Interviewer: A phenylalanine stands out on a loop of our target, the dUTP diphosphatase of Fletchervirus, and both helices of a 72-residue minibinder rest against it.

The target sequence is: MCVLKTWLEDSNAKLPEISVMGSACYDIFSIEDKTIQPGGFEYVENGVRLIIPDGYYIRFNTRSSLGFIKDLFVYPGILDASWSGNLKVKVYNFGKEPYTIKKGDKYCQFELLKCNESKIENISKDDFDNITKNLVRGNNGGWGSSGK

The starting binder is: SRRPGYLTPAQIRNMEEAFAAIFAYLERMRRNPQHRRSWRSEHRMYMRSRRKFKRMVREQAEQQARDRASGR

Here is the predicted structure of the unmutated complex.
Amino acid sequence: MCVLKTWLEDSNAKLPEISVMGSACYDIFSIEDKTIQPGGFEYVENGVRLIIPDGYYIRFNTRSSLGFIKDLFVYPGILDASWSGNLKVKVYNFGKEPYTIKKGDKYCQFELLKCNESKIENISKDDFDNITKNLVRGNNGGWGSSGK
Amino acid sequence: SRRPGYLTPAQIRNMEEAFAAIFAYLERMRRNPQHRRSWRSEHRMYMRSRRKFKRMVREQAEQQARDRASGR
């Protein structure tokens, strides 16, 4: 289990909270009132900084209630372990009316995810064929272990 | 005050650019198994908002055309 060390750099900031038990998402709270005009966007402050562990990254998500009901959309940005700045969250208003995010509102989510890093190695056709010769569907052109 | 629900040309351009950027990102997410559940939800929100935006722009253009015809 990794620990997401967090600094609340604003007196109004709140610790991110798990949004649903067993979910991968954490809610982020606004520290300001911010009105977003129709067809526009704003950056909305949360006063939070994270120490993202090596091999991990976060990705911002739109909360379902805001996305489906209010036509707000959070740009799904990615921050990796090289980032230690404020969580800069860009929010679009795709609706027809101004929308005000109020101080203390949950306005964004993020997921903490492991980097899926792999080496890419070039191999010969002979090596490929040898490695794949016993796969059910991969190398023998229409014959599988199930015979189907 | 201002016309209710009308978008300026700049707002329309900004939304079009935002949709394009988000679409490109969603295409990248679609191919990553780690993001598949999140992709499904955000893709639905995206498609819904994009459809509403297109309808809104079309209706605005039709109303503006009617206004010009009746304002002569």

What surrounds that residue, F94?

Designer: The target's F73 and Y92 extend the aromatic surface, and R59 and D71 bring charge to the site. Every structure and outcome here is computed, with none measured.

Interviewer: Each step mutates the incumbent, the best binder so far. On helix 2, S38 hydrogen-bonds to the target's E111. What does S38→E do?

Designer: Predicted binding is reduced, and the variant has no reliable pose. A carboxylate probably clashes with the like charge on E111.

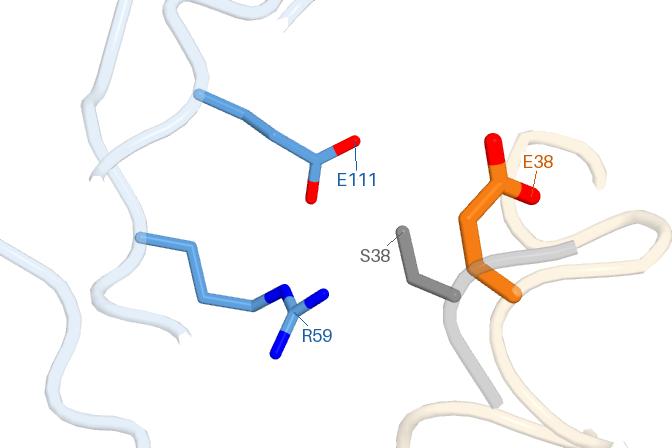
S38→E overlaid on the earlier pose, with the old side chain gray, the new one orange and target residues R59 and E111 blue. In every panel, a dashed line is a polar contact in that particular model; a bond that most other predictions lack is treated as absent in the text.

Interviewer: On helix 1, M15 lies against the target's G39 and F94. How about M15→Q?

Designer: It is a poorer predicted binder, with uncertain placement. A long polar side chain may be costly to bury there.

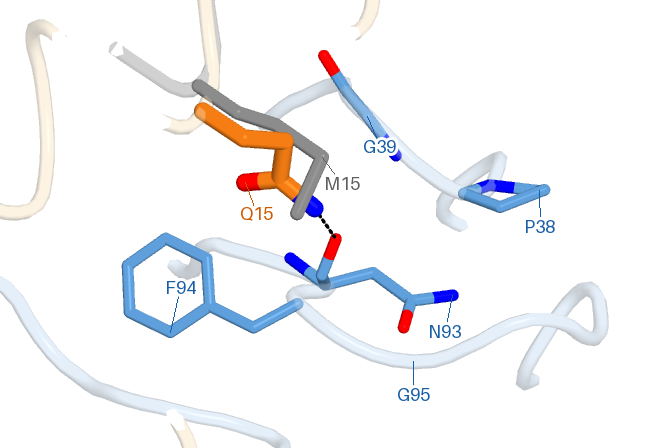
M15→Q beside target residues P38, G39 and F94.

Interviewer: I22 touches the target's F73, Y92 and F94, and M29 touches its R59. What happens with I22→T plus M29→R?

Designer: The modelled interface deteriorates, leaving no dependable pose. Threonine may cover the rings less well, and arginine may repel R59, but their effects cannot be separated.

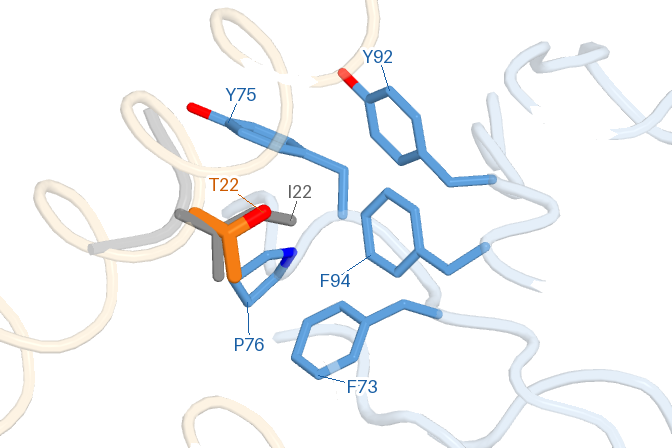
I22→T overlaid on the earlier pose, near target residues F73, Y92 and F94.

Interviewer: M45 nestles among the target's T62, G67, F68 and F73. And M45→F?

Designer: That is predicted to be damaging. The resulting geometry is unclear, but a rigid ring plausibly fits this hollow less well than flexible methionine.

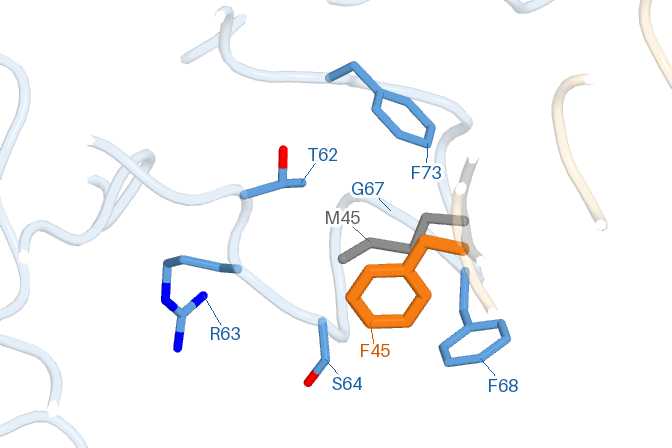
M45→F among target residues T62, G67, F68 and F73.

Interviewer: S49 contacts the target's F94. What about S49→R?

Designer: Predicted binding is greatly reduced, and no convincing arrangement emerges. There is probably too little room for arginine against the aromatic surface.

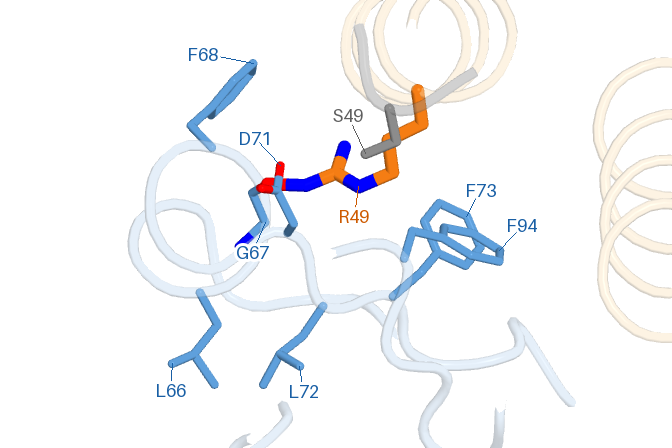
S49→R with target residues F68, D71, F73 and F94.

Interviewer: E42 forms a salt bridge with the target's R59, while M56 leans on its K96. How does E42→V with M56→A fare?

Designer: The variant is expected to be a weaker binder and cannot be placed reliably. Losing either the polar group or the methionine's packing could be responsible.

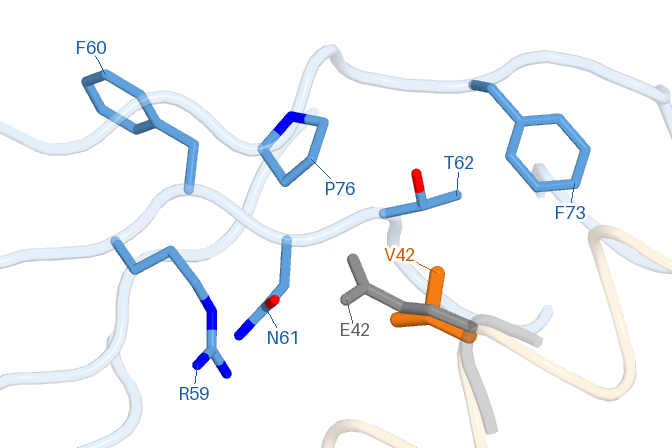
E42→V near target residues R59, N61 and T62.

Interviewer: Y25 rests on the target's P76 and I78 and hydrogen-bonds to the P76 backbone. What follows from Y25→E?

Designer: The modelled interface improves, making this the incumbent. E25 keeps only the packing against P76. The binder's I22 also loses the target's F73, and its E42 loses the salt bridge to R59, so the contacts do not explain the gain.

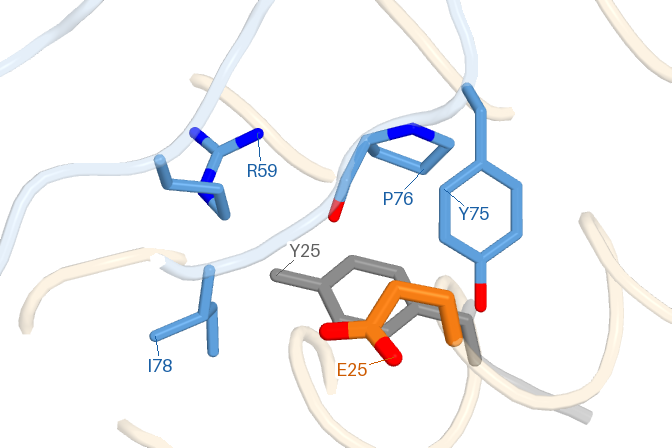
Y25→E with target residues R59, Y75, P76 and I78.

Interviewer: A18 sits against the target's Y92 and F94. What does A18→N do?

Designer: It gives a far better predicted binder and is carried forward. N18 retains both rings and hydrogen-bonds to the target's G39 backbone. The binder's L7, N14 and M15 now reach the target's K96, G39 and P38 respectively, though R48 loses its salt bridge to the target's D71. The amide probably anchors this end of helix 1.

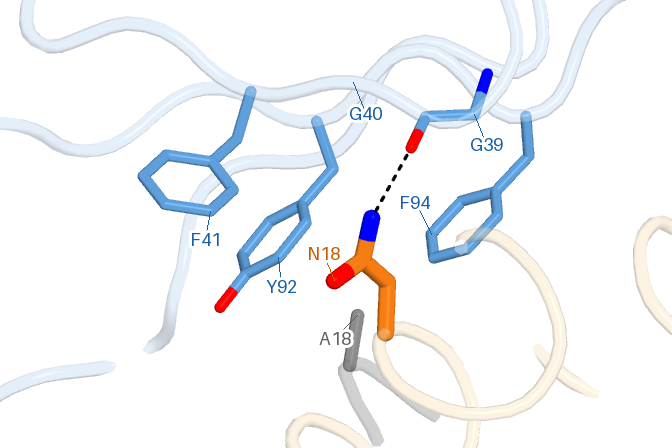
A18→N beside target residues G39, Y92 and F94.

Interviewer: R48 lies along the target's F68 and hydrogen-bonds to its backbone. And R48→Y?

Designer: Predicted binding is essentially unchanged, so R48 stays. Tyrosine keeps the packing without the hydrogen bond, while other helix 2 contacts rearrange. The gains and losses may cancel.

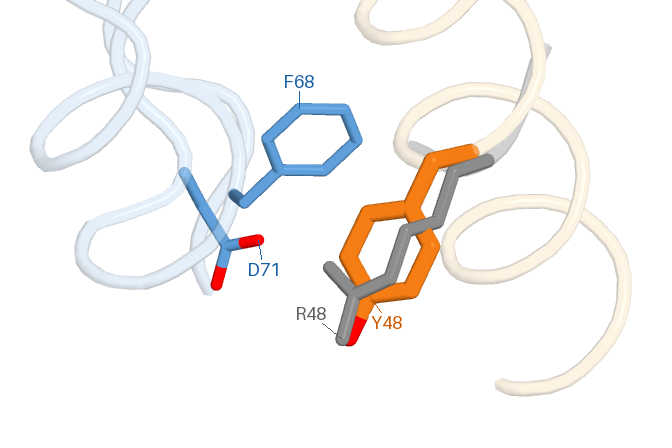
R48→Y with target residues F68 and D71.

Interviewer: A21 only grazes the target's Y75 and Y92. What about A21→E?

Designer: The mutation is predicted to be advantageous and joins the incumbent. E21 lies against Y75, hydrogen-bonds to Y92 and forms a salt bridge with the target's K90. It seems to reach polar partners that alanine leaves unused.

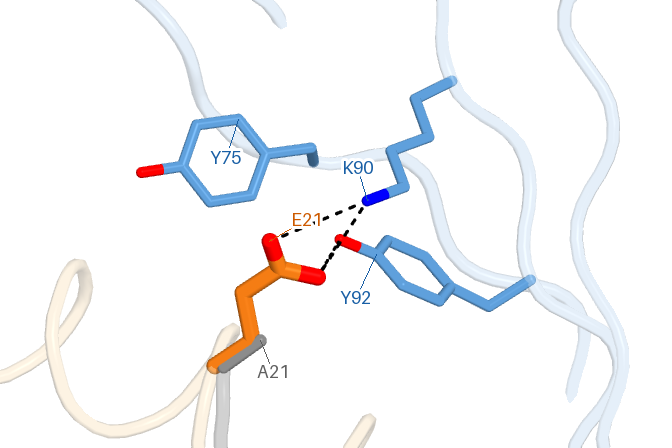
A21→E among target residues Y75, K90 and Y92.

Interviewer: In this incumbent, I22 meets the target's F73, Y92 and F94, and M29 meets its R59 and P76. What of I22→R with M29→V?

Designer: The modelled interface deteriorates sharply, with no trustworthy pose. Burying a charge among the rings is a plausible cause, although the shorter valine, which suits helices poorly, may contribute.

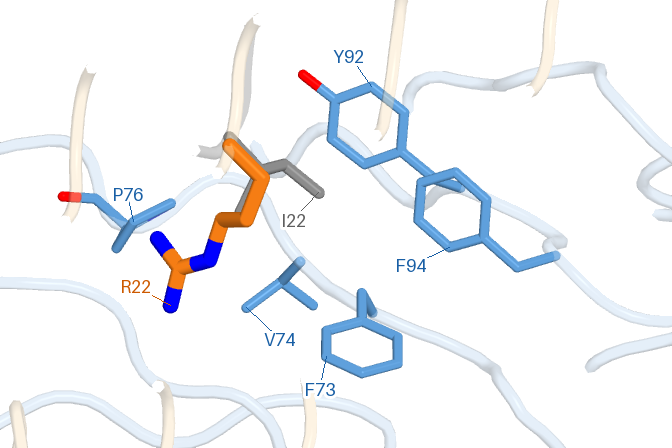
I22→R overlaid on the earlier pose, near target residues F73, Y92 and F94.

Interviewer: E42 now sits against the target's T62, hydrogen-bonding to its backbone and side chain. How does E42→I fare?

Designer: It is predicted to be tolerated, without displacing the incumbent. I42 merely brushes the target's N61, F73 and P76. Perhaps glutamate's hydrogen bonds only just repay the cost of taking it out of water.

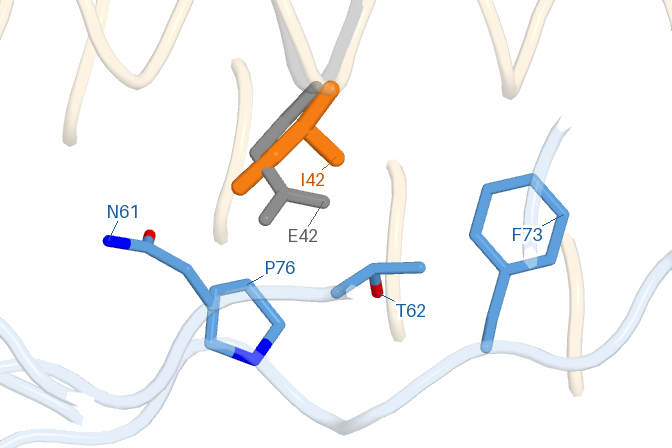
E42→I with target residues N61, T62, F73 and P76.

Interviewer: Suppose E42→T accompanies M45→F. E42 has those same contacts, and M45 touches the target's T62, S64, G67, F68 and F73.

Designer: Predicted binding is reduced. T42 hydrogen-bonds to the target's R59, while F45 loses S64 and G67. Helix 1 shifts its packing, and the binder's Q34 and H35 lose hydrogen bonds to the target's K114 and Y57. Since M45→F alone is also unfavorable, I suspect the ring, though threonine's share is unknown.

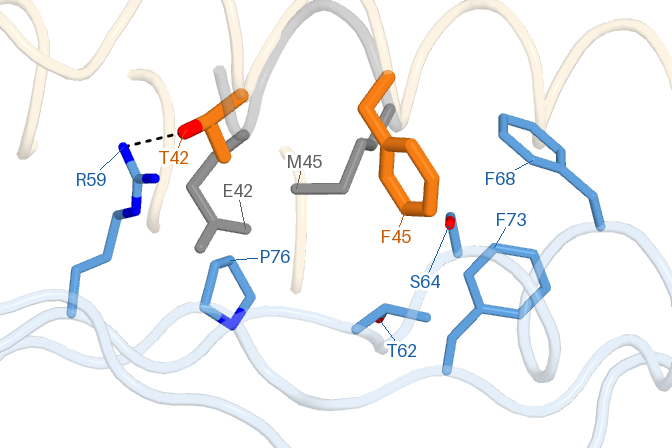
M45→F and E42→T, with the old binder overlaid on the new pose, near target residues R59, T62, F68 and F73.

Interviewer: Y6, in a binder loop, has no consistent partner, and M15 touches the target's P38, G39 and F94. What happens with Y6→D plus M15→A?

Designer: This is expected to be a stronger binder, and both mutations are kept. D6 just skims the target's K96. A15 contacts G39 and F94 and makes a backbone-to-backbone hydrogen bond with G39, although the binder's N14 loses touch with that glycine. A smaller side chain may let the helix settle closer, but neither mutation can take sole credit.

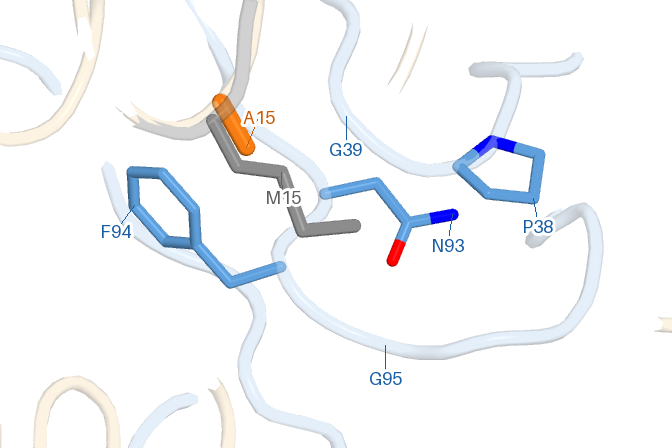
M15→A beside target residues P38, G39 and F94.

Interviewer: N18 bonds to the target's G39 backbone and touches its Y92 and F94. E25 hydrogen-bonds to the target's Y75 and rests on it and P76. What about N18→A with E25→Y?

Designer: Together they make a far poorer predicted binder. A18 keeps the rings but loses the G39 bond, and Y25 trades Y75 for the target's I78. Among other shifts, the binder's R28 also loses its hydrogen bond to Y75. Given the earlier single mutations, both positions probably matter.

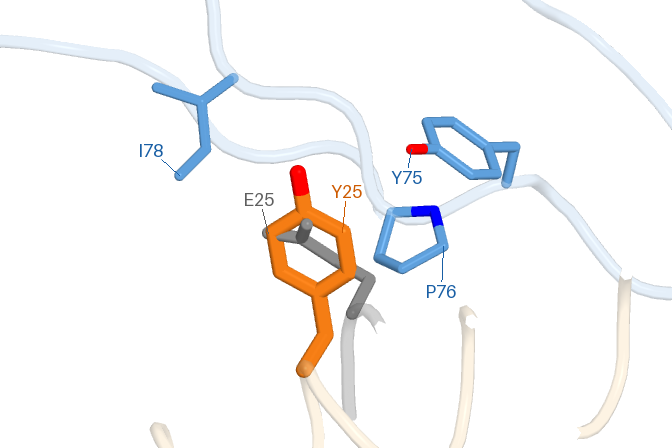
E25→Y with target residues Y75, P76 and I78.

Interviewer: A15 has its backbone bond to the target's G39 and its packing against G39 and F94. And A15→L?

Designer: The modelled interface deteriorates. Leucine preserves the packing, but the backbone bond disappears, which suggests that bulk here holds the chains apart.

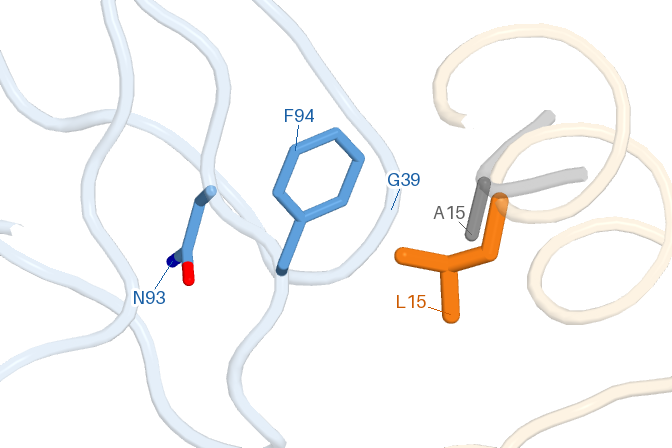
A15→L beside target residues G39, N93 and F94.

Interviewer: K52 forms a salt bridge with the target's D71. What does K52→R do?

Designer: It leaves predicted binding about the same, and K52 remains. Arginine makes the same bridge, so either positive side chain appears to serve.

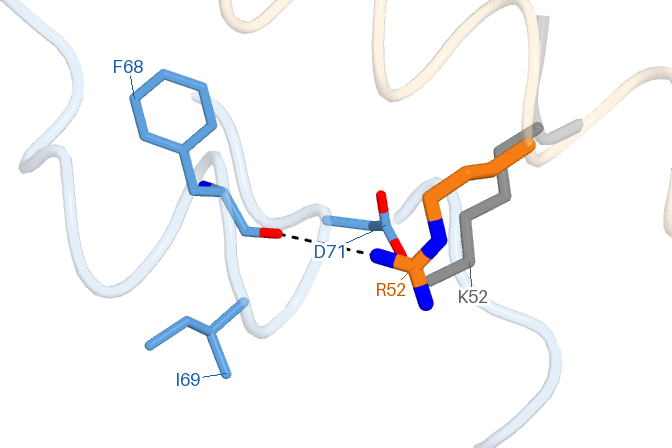
K52→R with target residues F68, I69 and D71.

Interviewer: Which design comes out best overall?

Designer: The incumbent carrying Y6→D, M15→A, A18→N, A21→E and Y25→E. It is a far better predicted binder than the start, with a confidently modelled interface.

Its sequence is: SRRPGDLTPAQIRNAEENFAEIFAELERMRRNPQHRRSWRSEHRMYMRSRRKFKRMVREQAEQQARDRASGR

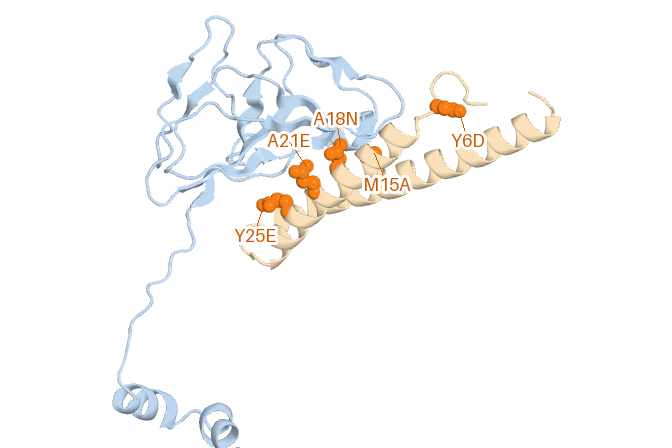
The whole final complex, with the target pale blue, the binder pale orange and side chains that differ from the start as orange spheres.

Interviewer: So what does this target want from a binder?

Designer: On helix 1, the predictions favor nonpolar packing edged by well-placed polar groups. That means a small residue at 15 and asparagine at 18, both engaging the target's G39 backbone, with glutamates at 21 and 25 facing its K90, Y92 and Y75. They also favor keeping hydrophobic I22 and M29, though that evidence comes from paired mutations.

On helix 2, they favor flexible methionine at 45, beside the target's F68 and F73, and small serines at 38 and 49. There is more latitude elsewhere: 42 accepts isoleucine, 48 tyrosine and 52 arginine. They argue against glutamine or leucine at 15, an acid at 38, a ring at 45, and especially arginine at 49 and probably 22, where the binder presses on the target's aromatic surface.